Client: A histidine sits in a loop of my target, the mannitol-specific phosphotransferase enzyme IIA component from Actinomycetota, at a site made of loops and helices. I have an 89-residue helical minibinder for that site.

Target sequence: MLKAYRMENVSVAEVEAISLGEQGENHVEAIARVSSMLEELGAVEPGYGDSMLARESVISTYLGHGIALPHCTYEDRRLIKRTALVLAQYPSGITWGDEDEPAYLVFGLAAVGEEHMAVMAHLAEVLDDEELCDRLSNTTDAAFVRETLSAQPE

Starting binder: MSERARLRRALVLRMHLKLGGGSVEEVAEAFAEQFPASEENLEVVREVAEEFLREVEEAGLTEEEKGELPRGLSLEAVLEAVREAWRRR

Predicted starting complex, target first:
């Protein structure tokens, strides 16, 4: 049961690429950054970032607590080559649309189906700790971030 | 229930409502898989669903844009779907 938000047959609960200490002004720049990271990994086709922006305009993908999870429109799931999750960290915060709070942790997601659920469960396990999120938002230690976001709950 | 536990449940449901295509039933199943039936968990579901529905109403979405949201979205539908998902478990 507690084995894990990371299921035995699903190994996509890890953040595949991490970029700390990003500087930017707003969500448009952050979405461009995380889509570029997903493209560099070979996880998505070109145009994924435009789809993330289109999806953001419907209902913001900001989740609260300084966390955003931009992803594509339903139709543009066809641009996903494989599941991947990336993180861009903005320690000074960025403006996210009309949200009252800045974003500090921007997770770019490419996922479908059951893999989508595993990624969501993993993020929730890590991100419900306000003190931990503050540390993730300010750290310069990539190993800490990778270990924290890869940990299985016991 | 602790405040941290309440926030975790709220975050999970919010993630699924904002990120999952498909139906209210699928969102409810995902939530019910992680969190057991309880009065406290049902109240979290109510609070999050009300907040999300206000956000949707304020957004003034076109019919095409509503396609990015779970099908069958209403407060009553979310609550009933979660109760039903719990009954099946």
């Amino acid at each position: 049961m507690l084995k894990a938000y990371r299921m035995e047959n699903v190994s996509v609960a890890e953040v595949e690429a991490i970029s700390l200490g990003e500087q930017g002004e707003n969500h448009v720049e952050a979405i461009a950054r995380v889509s570029s990271m997903l493209e560099e990994l070979g996880a998505v086709e070109p145009g994924y970032g435009d789809s993330m922006l289109a999806r953001e305009s419907v209902i913001s993908t900001y989740l609260g607590h300084g966390i955003a999870l931009p992803h594509c429109t339903y139709e543009d799931r066809r641009l996903i080559k494989r599941t991947a999750l990336v993180l861009a960290q903005y320690p000074s915060g960025i403006t996210w649309g009309d949200e009252d709070e800045p974003a500090y942790l921007v997770f770019g997601l490419a996922a479908v189906g059951e893999e989508h659920m595993a990624v969501m469960a993993h993020l929730a396990e890590v991100l419900d700790d306000e003190e931990l999120c503050d540390r993730l938002s300010n750290t310069t230690d990539a190993a800490f971030v990778r270990e924290t976001l890869s940990a299985q709950p016991e | 229930m602790s405040e941290r536990a309440r926030l975790r449940r709220a975050l999970v449901l919010r993630m699924h409502l904002k990120l999952g295509g498909g139906s209210v039933e699928e969102v409810a199943e995902a939530f019910a898989e992680q969190f057991p039936a309880s009065e406290e968990n049902l109240e979290v579901v109510r609070e999050v669903a009300e907040e999300f529905l206000r956000e949707v109403e304020e957004a003034g979405l076109t019919e095409e844009e509503k396609g990015e949201l779970p099908r069958g979205l209403s407060l009553e539908a979310v609550l009933e779907a979660v109760r039903e998902a719990w009954r099946r478990r």

Consultant: That histidine is the target's His71. All the structures and binding changes here are computed, with nothing measured. Each design is compared with the reference, the best so far, initially your starting binder.

Client: The binder's Arg14, in helix 1, rests against the target's Leu63 and hydrogen-bonds to its backbone. How does arginine 14 to tyrosine stack up?

Consultant: Behind the reference in predicted binding. Tyr14 finds no lasting contact, probably because a rigid ring cannot reach that backbone as a flexible, charged chain does.

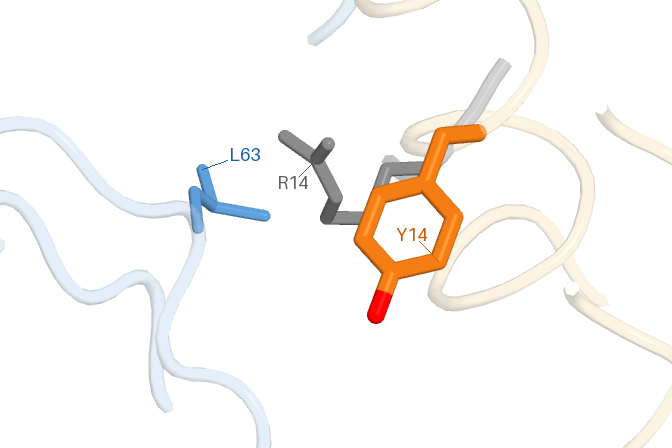
Arginine 14 to tyrosine by the target's Leu63, with the old side chain gray, the new one orange and target residues blue. Only one of the repeated predictions is pictured each time, with dashes for its possible hydrogen bonds; the description keeps to bonds found in a majority of the models.

Client: The binder's Lys18, also in helix 1, hydrogen-bonds to the backbone of the target's Ser60 and Tyr62. Is lysine 18 to tyrosine tighter or looser?

Consultant: Far looser, the prediction says. Tyr18 leans on the target's Leu63, those bonds vanish and the binder shifts. The loop's carbonyls likely want a positive donor.

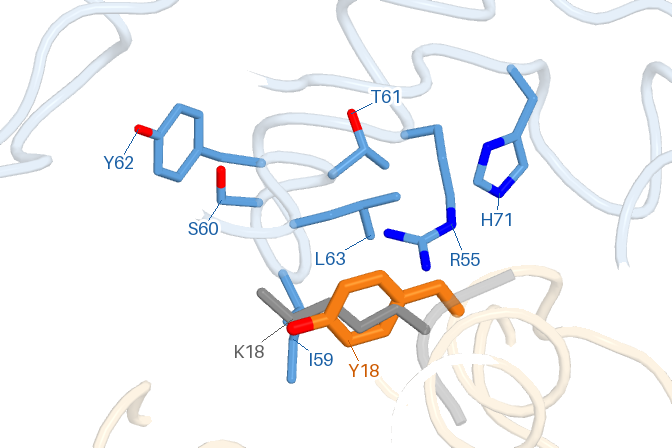
Lysine 18 to tyrosine by the target's Ser60, Tyr62 and Leu63.

Client: How does lysine 18 to arginine look, with arginine 8 to lysine and valine 56 to alanine? Arg8 forms salt bridges with the target's Glu125 and Asp128, and Val56 grazes its Ile59.

Consultant: Unremarkable, with predicted binding about unchanged. Arg18 still bonds to the target's Ser60 backbone, and Lys8 still pairs with Glu125. Keeping both charges probably preserves the essentials.

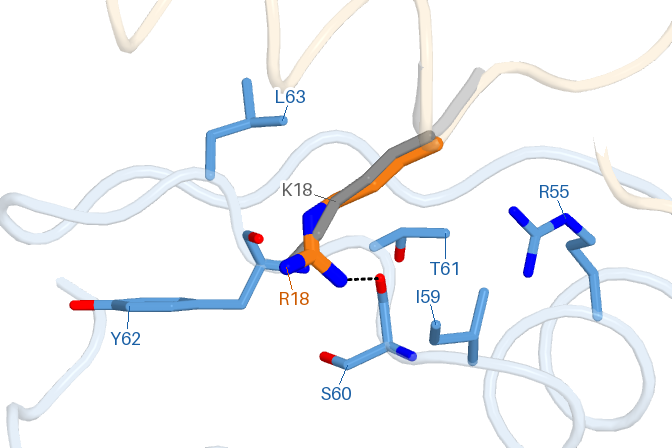
Lysine 18 to arginine by the target's Ser60 and Tyr62.

Client: The binder's Glu65, in helix 4, lies against the target's Val58. Where does glutamate 65 to methionine stand?

Consultant: Ahead in predicted binding, so this design becomes the reference. Met65 covers the same valine, and a nonpolar chain plausibly suits that greasy partner better than a carboxylate.

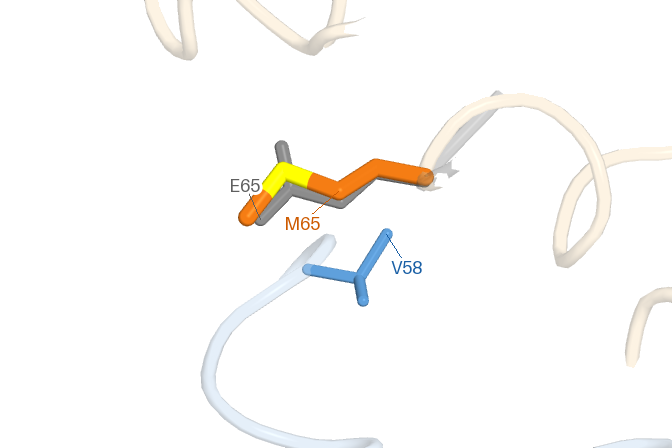
Glutamate 65 to methionine by the target's Val58.

Client: Does arginine 14 to lysine, at the binder's contact with the target's Leu63, tighten or loosen binding?

Consultant: Neither; it is predicted to bind about as well, and the reference stays. Lys14 reproduces both the packing and the backbone bond, so either long, basic residue seems to serve.

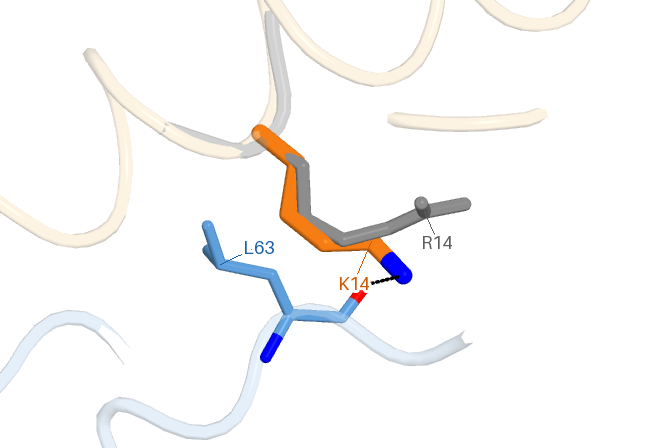
Arginine 14 to lysine by the target's Leu63.

Client: The binder's Val12 only brushes the target's Ala124. How does valine 12 to phenylalanine look?

Consultant: Expected binding is essentially unchanged. The ring settles on the target's Ala121 and Ala124, but the binder's His16 loses the target's Met117, perhaps offsetting the gain.

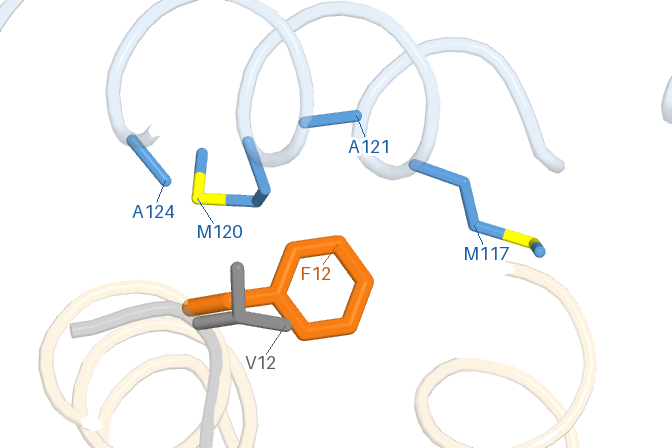
Valine 12 to phenylalanine by the target's Met117, Ala121 and Ala124.

Client: How do arginine 14 to glutamine and lysine 18 to leucine compare? Both old residues bond to the backbone of the target's Ser60 to Leu63 loop.

Consultant: Far behind, as predicted, and with no reliable placement of the binder. Losing both positive donors may unmoor it, though their shares cannot be separated.

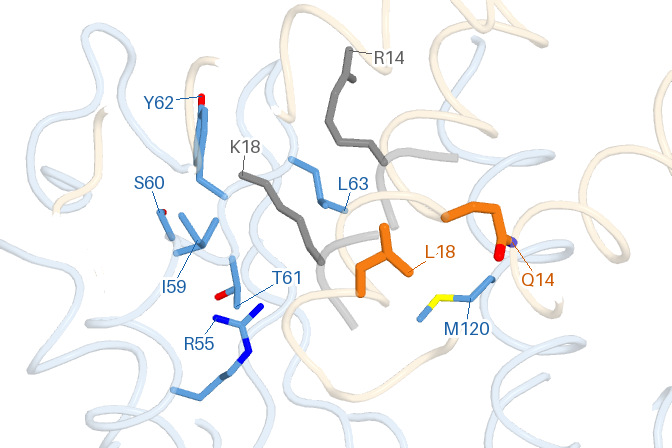
Arginine 14 to glutamine and lysine 18 to leucine, laid onto the earlier pose, by the target's Ser60, Tyr62 and Leu63.

Client: The binder's Met15 nestles among the target's Leu63, Met120 and Leu123, and Val12 skims Ala124. Is methionine 15 to tryptophan, with valine 12 to methionine, tighter or looser?

Consultant: Much looser in the model. Trp15 extends to the target's Ala124 and Leu127, while the binder's Leu11 loses Leu127. Since position 12 tolerates phenylalanine, I suspect crowding by tryptophan, but it is not tested alone.

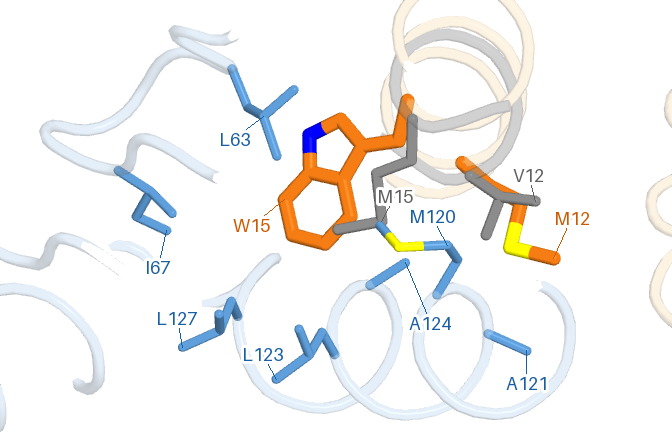
Methionine 15 to tryptophan and valine 12 to methionine by the target's Leu63, Met120, Ala124 and Leu127.

Client: The binder's Glu68, in helix 4, touches the target's Arg55, Val58, Thr73 and Tyr74, bonding to the Tyr74 backbone. How does glutamate 68 to histidine look?

Consultant: Very poor; predicted binding falls sharply. His68 bonds to the target's Glu75 but gives up Arg55 and Tyr74. An acid likely fits better between an arginine and a backbone amide.

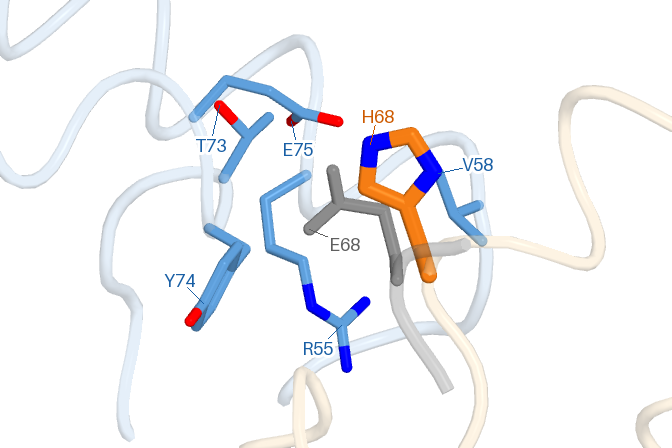
Glutamate 68 to histidine by the target's Arg55, Tyr74 and Glu75.

Client: Where does methionine 15 to valine stand, in the target's Leu63, Met120 and Leu123 pocket?

Consultant: Behind the reference, by prediction. Val15 no longer reaches the target's Leu123, so it probably underfills the pocket. Valine is also a weaker helix former.

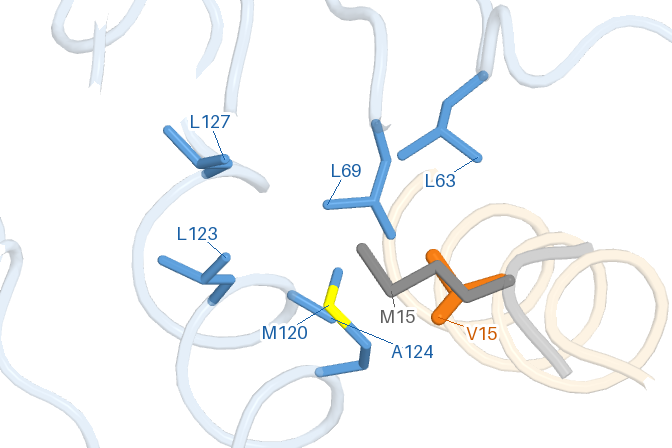
Methionine 15 to valine by the target's Leu63, Met120 and Leu123.

Client: Take leucine 7 to lysine, valine 12 to methionine and lysine 18 to phenylalanine. Leu7 touches the target's His65 and Asp128, Val12 skims Ala124, and Lys18 holds the Ser60 loop. Tighter or looser?

Consultant: Predicted to be far looser. Lys7 pairs with the target's Glu130, but Phe18 merely rests on Ile59, and the binder's Arg14 loses its backbone bond. Releasing that loop is the likeliest cause.

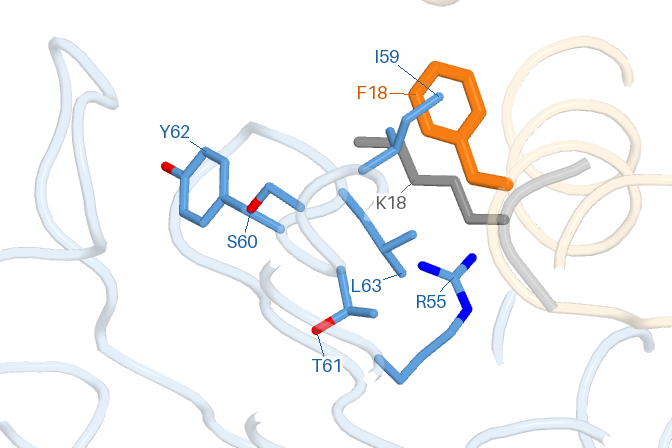
Lysine 18 to phenylalanine by the target's Ile59, Ser60 and Tyr62.

Client: How does glutamate 68 to aspartate look, with alanine 30 to valine and glutamate 33 to aspartate in helix 2? Glu68 spans the target's Arg55, Val58 and Tyr74, Ala30 grazes Met117, and Glu33 has no regular partner.

Consultant: Poor, with a large predicted loss. Val30 meets the target's Met117, and Asp68 keeps the Tyr74 bond but loses packing against Val58 and Tyr74. Length may matter alongside charge, although the helix 2 substitutions could contribute.

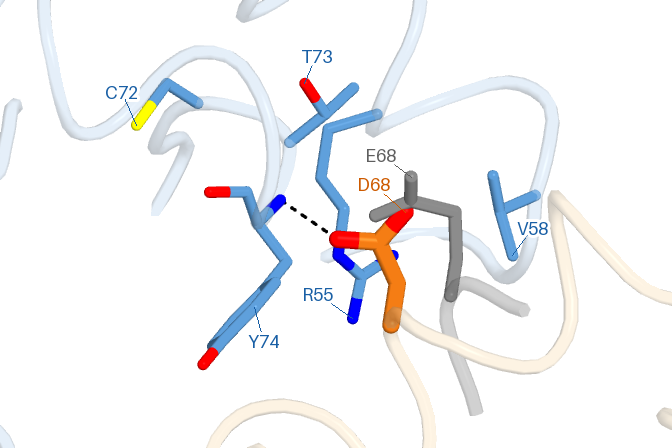
Glutamate 68 to aspartate by the target's Arg55, Val58 and Tyr74.

Client: How do leucine 7 to asparagine, leucine 11 to aspartate and glutamate 55 to aspartate compare? The old residues touch the target's His65 and Asp128, its Leu127, and its Ile59, respectively.

Consultant: Far behind in computed binding. All three shorter side chains withdraw, keeping glancing contact at most. A carboxylate in place of leucine, facing a nonpolar surface, is plausibly especially costly.

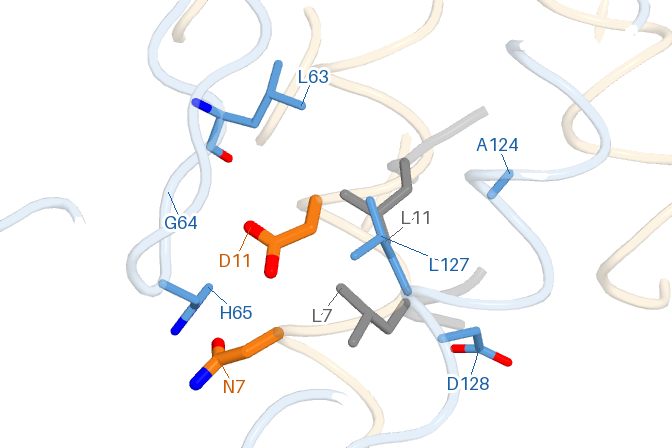
Leucine 7 to asparagine and leucine 11 to aspartate by the target's His65, Leu127 and Asp128.

Client: The binder's Arg4 forms a salt bridge with the target's Asp128, and Arg8 with Glu125. Is arginine 4 to histidine, with arginine 8 to tyrosine, tighter or looser?

Consultant: Looser than the reference, the model suggests. His4 and Tyr8 bond to the target's backbone at Asp128 and Ala124, but the salt bridges disappear. This acidic patch probably prefers some positive charge nearby.

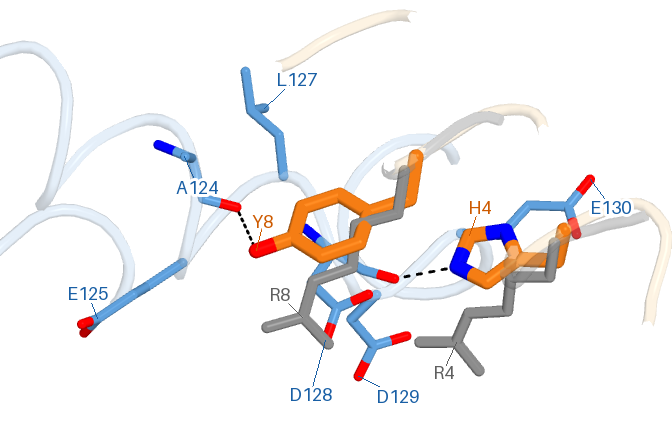
Arginine 4 to histidine and arginine 8 to tyrosine, with the old binder laid onto the new pose, by the target's Ala124, Glu125 and Asp128.

Client: The binder's Leu19 sits against the target's His71, His116 and Met120, and Glu55 against Ile59. How do leucine 19 to alanine and glutamate 55 to serine look?

Consultant: Predicted binding deteriorates greatly. Ala19 offers only a backbone bond to His71, and Ser55 hardly reaches Ile59. Both substitutions leave target surface uncovered, and either could be responsible.

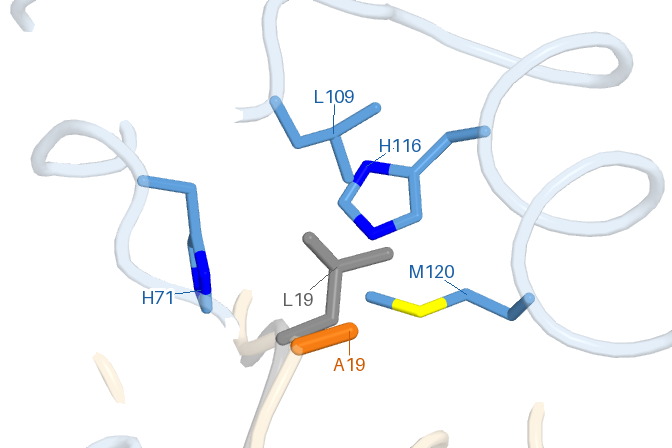
Leucine 19 to alanine by the target's His71, His116 and Met120.

Client: Where do arginine 14 to serine, lysine 18 to phenylalanine and glutamate 55 to aspartate stand? The old residues all contact the target's Ile59 to Leu63 stretch.

Consultant: Far behind in the prediction, which finds no trustworthy binding arrangement. That fits the earlier designs lacking a basic residue at 18, without singling it out.

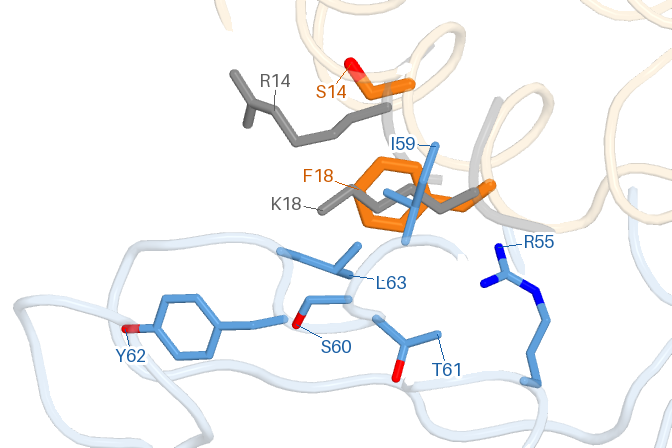
Arginine 14 to serine and lysine 18 to phenylalanine by the target's Ser60, Tyr62 and Leu63.

Client: The binder's Arg4 touches the target's Asp128 and Asp129, and Gln34, in helix 2, touches Ala121. Is arginine 4 to methionine, with glutamine 34 to methionine, tighter or looser?

Consultant: Tighter, by prediction, making this the reference. Met4 lies on the target's Glu130 and Met34 across Ala124, Glu125 and Asp128, while the binder's Arg8 turns to bond with the Leu127 backbone. Added packing may outweigh the lost salt bridge, but neither substitution can claim the credit alone.

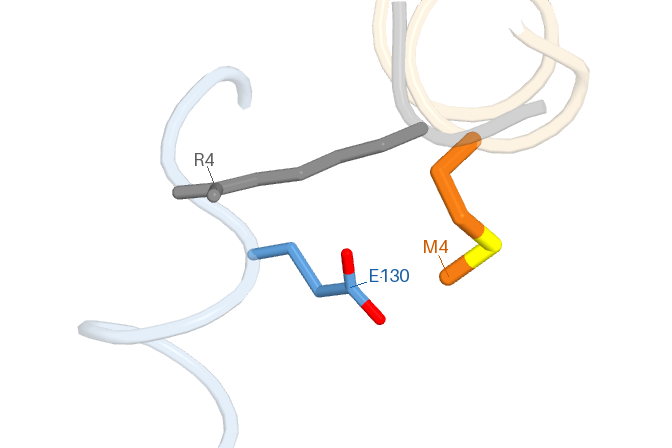
Arginine 4 to methionine, with the old binder laid onto the new pose, by the target's Glu130.

Client: How do leucine 7 to arginine, arginine 14 to lysine and leucine 19 to tyrosine look? Leu7 touches the target's His65, Arg14 its Leu63, and Leu19 its Leu69, His71 and Met120.

Consultant: Promising: predicted binding improves, and this becomes the reference. Arg7 hydrogen-bonds to the target's His65 and Leu127 backbone. Tyr19 spreads across His71, Arg77, Leu109, His116 and Met120. Lys14 is neutral alone, so the gain probably comes from Arg7, Tyr19 or both.

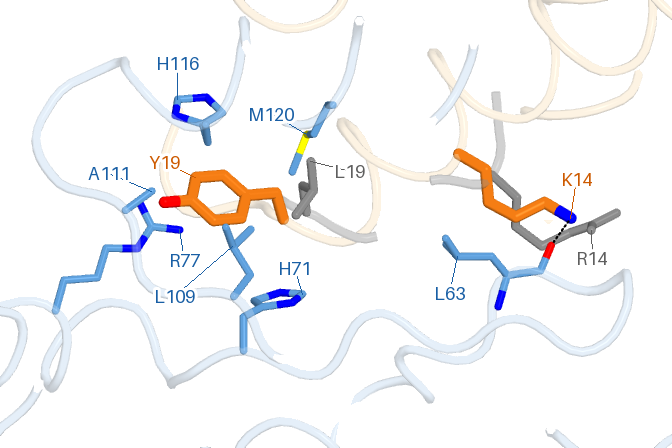
Leucine 19 to tyrosine and arginine 14 to lysine by the target's Leu63, His71, Arg77, Leu109, His116 and Met120.

Client: Which design is best overall?

Consultant: That one, predicted to bind far better than the start. It carries Met4, Arg7, Lys14, Tyr19, Met34 and Met65.

Final binder: MSEMARRRRALVLKMHLKYGGGSVEEVAEAFAEMFPASEENLEVVREVAEEFLREVEEAGLTEEMKGELPRGLSLEAVLEAVREAWRRR

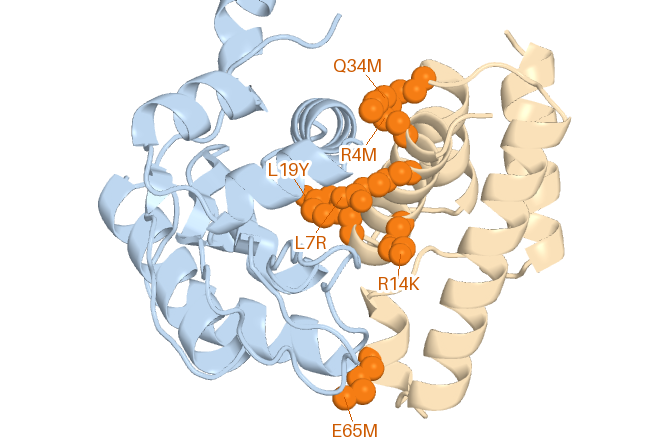
The final complex, with the target pale blue, the binder pale orange and side chains that differ from the start as orange spheres.

Client: What does this target want from a binder?

Consultant: The predictions favor lysine or arginine at binder positions 14 and 18, donating hydrogen bonds to the backbone of the target's Ser60 to Leu63 loop. Beside them, they favor a nonpolar face: leucine at 11, methionine at 15 and a large residue such as tyrosine at 19, against the target's His71.

Near the target's acidic Glu125 and Asp128, they favor a basic residue at binder position 8, and the best design adds Arg7, Met4 and Met34. Around the target's Val58, they favor methionine at 65 and glutamate at 68.

They argue against aromatic rings at 14 or 18, valine at 15 and histidine at 68. On less direct evidence, from combined substitutions, avoid tryptophan at 15 and shortened side chains at 11, 19, 55 or 68.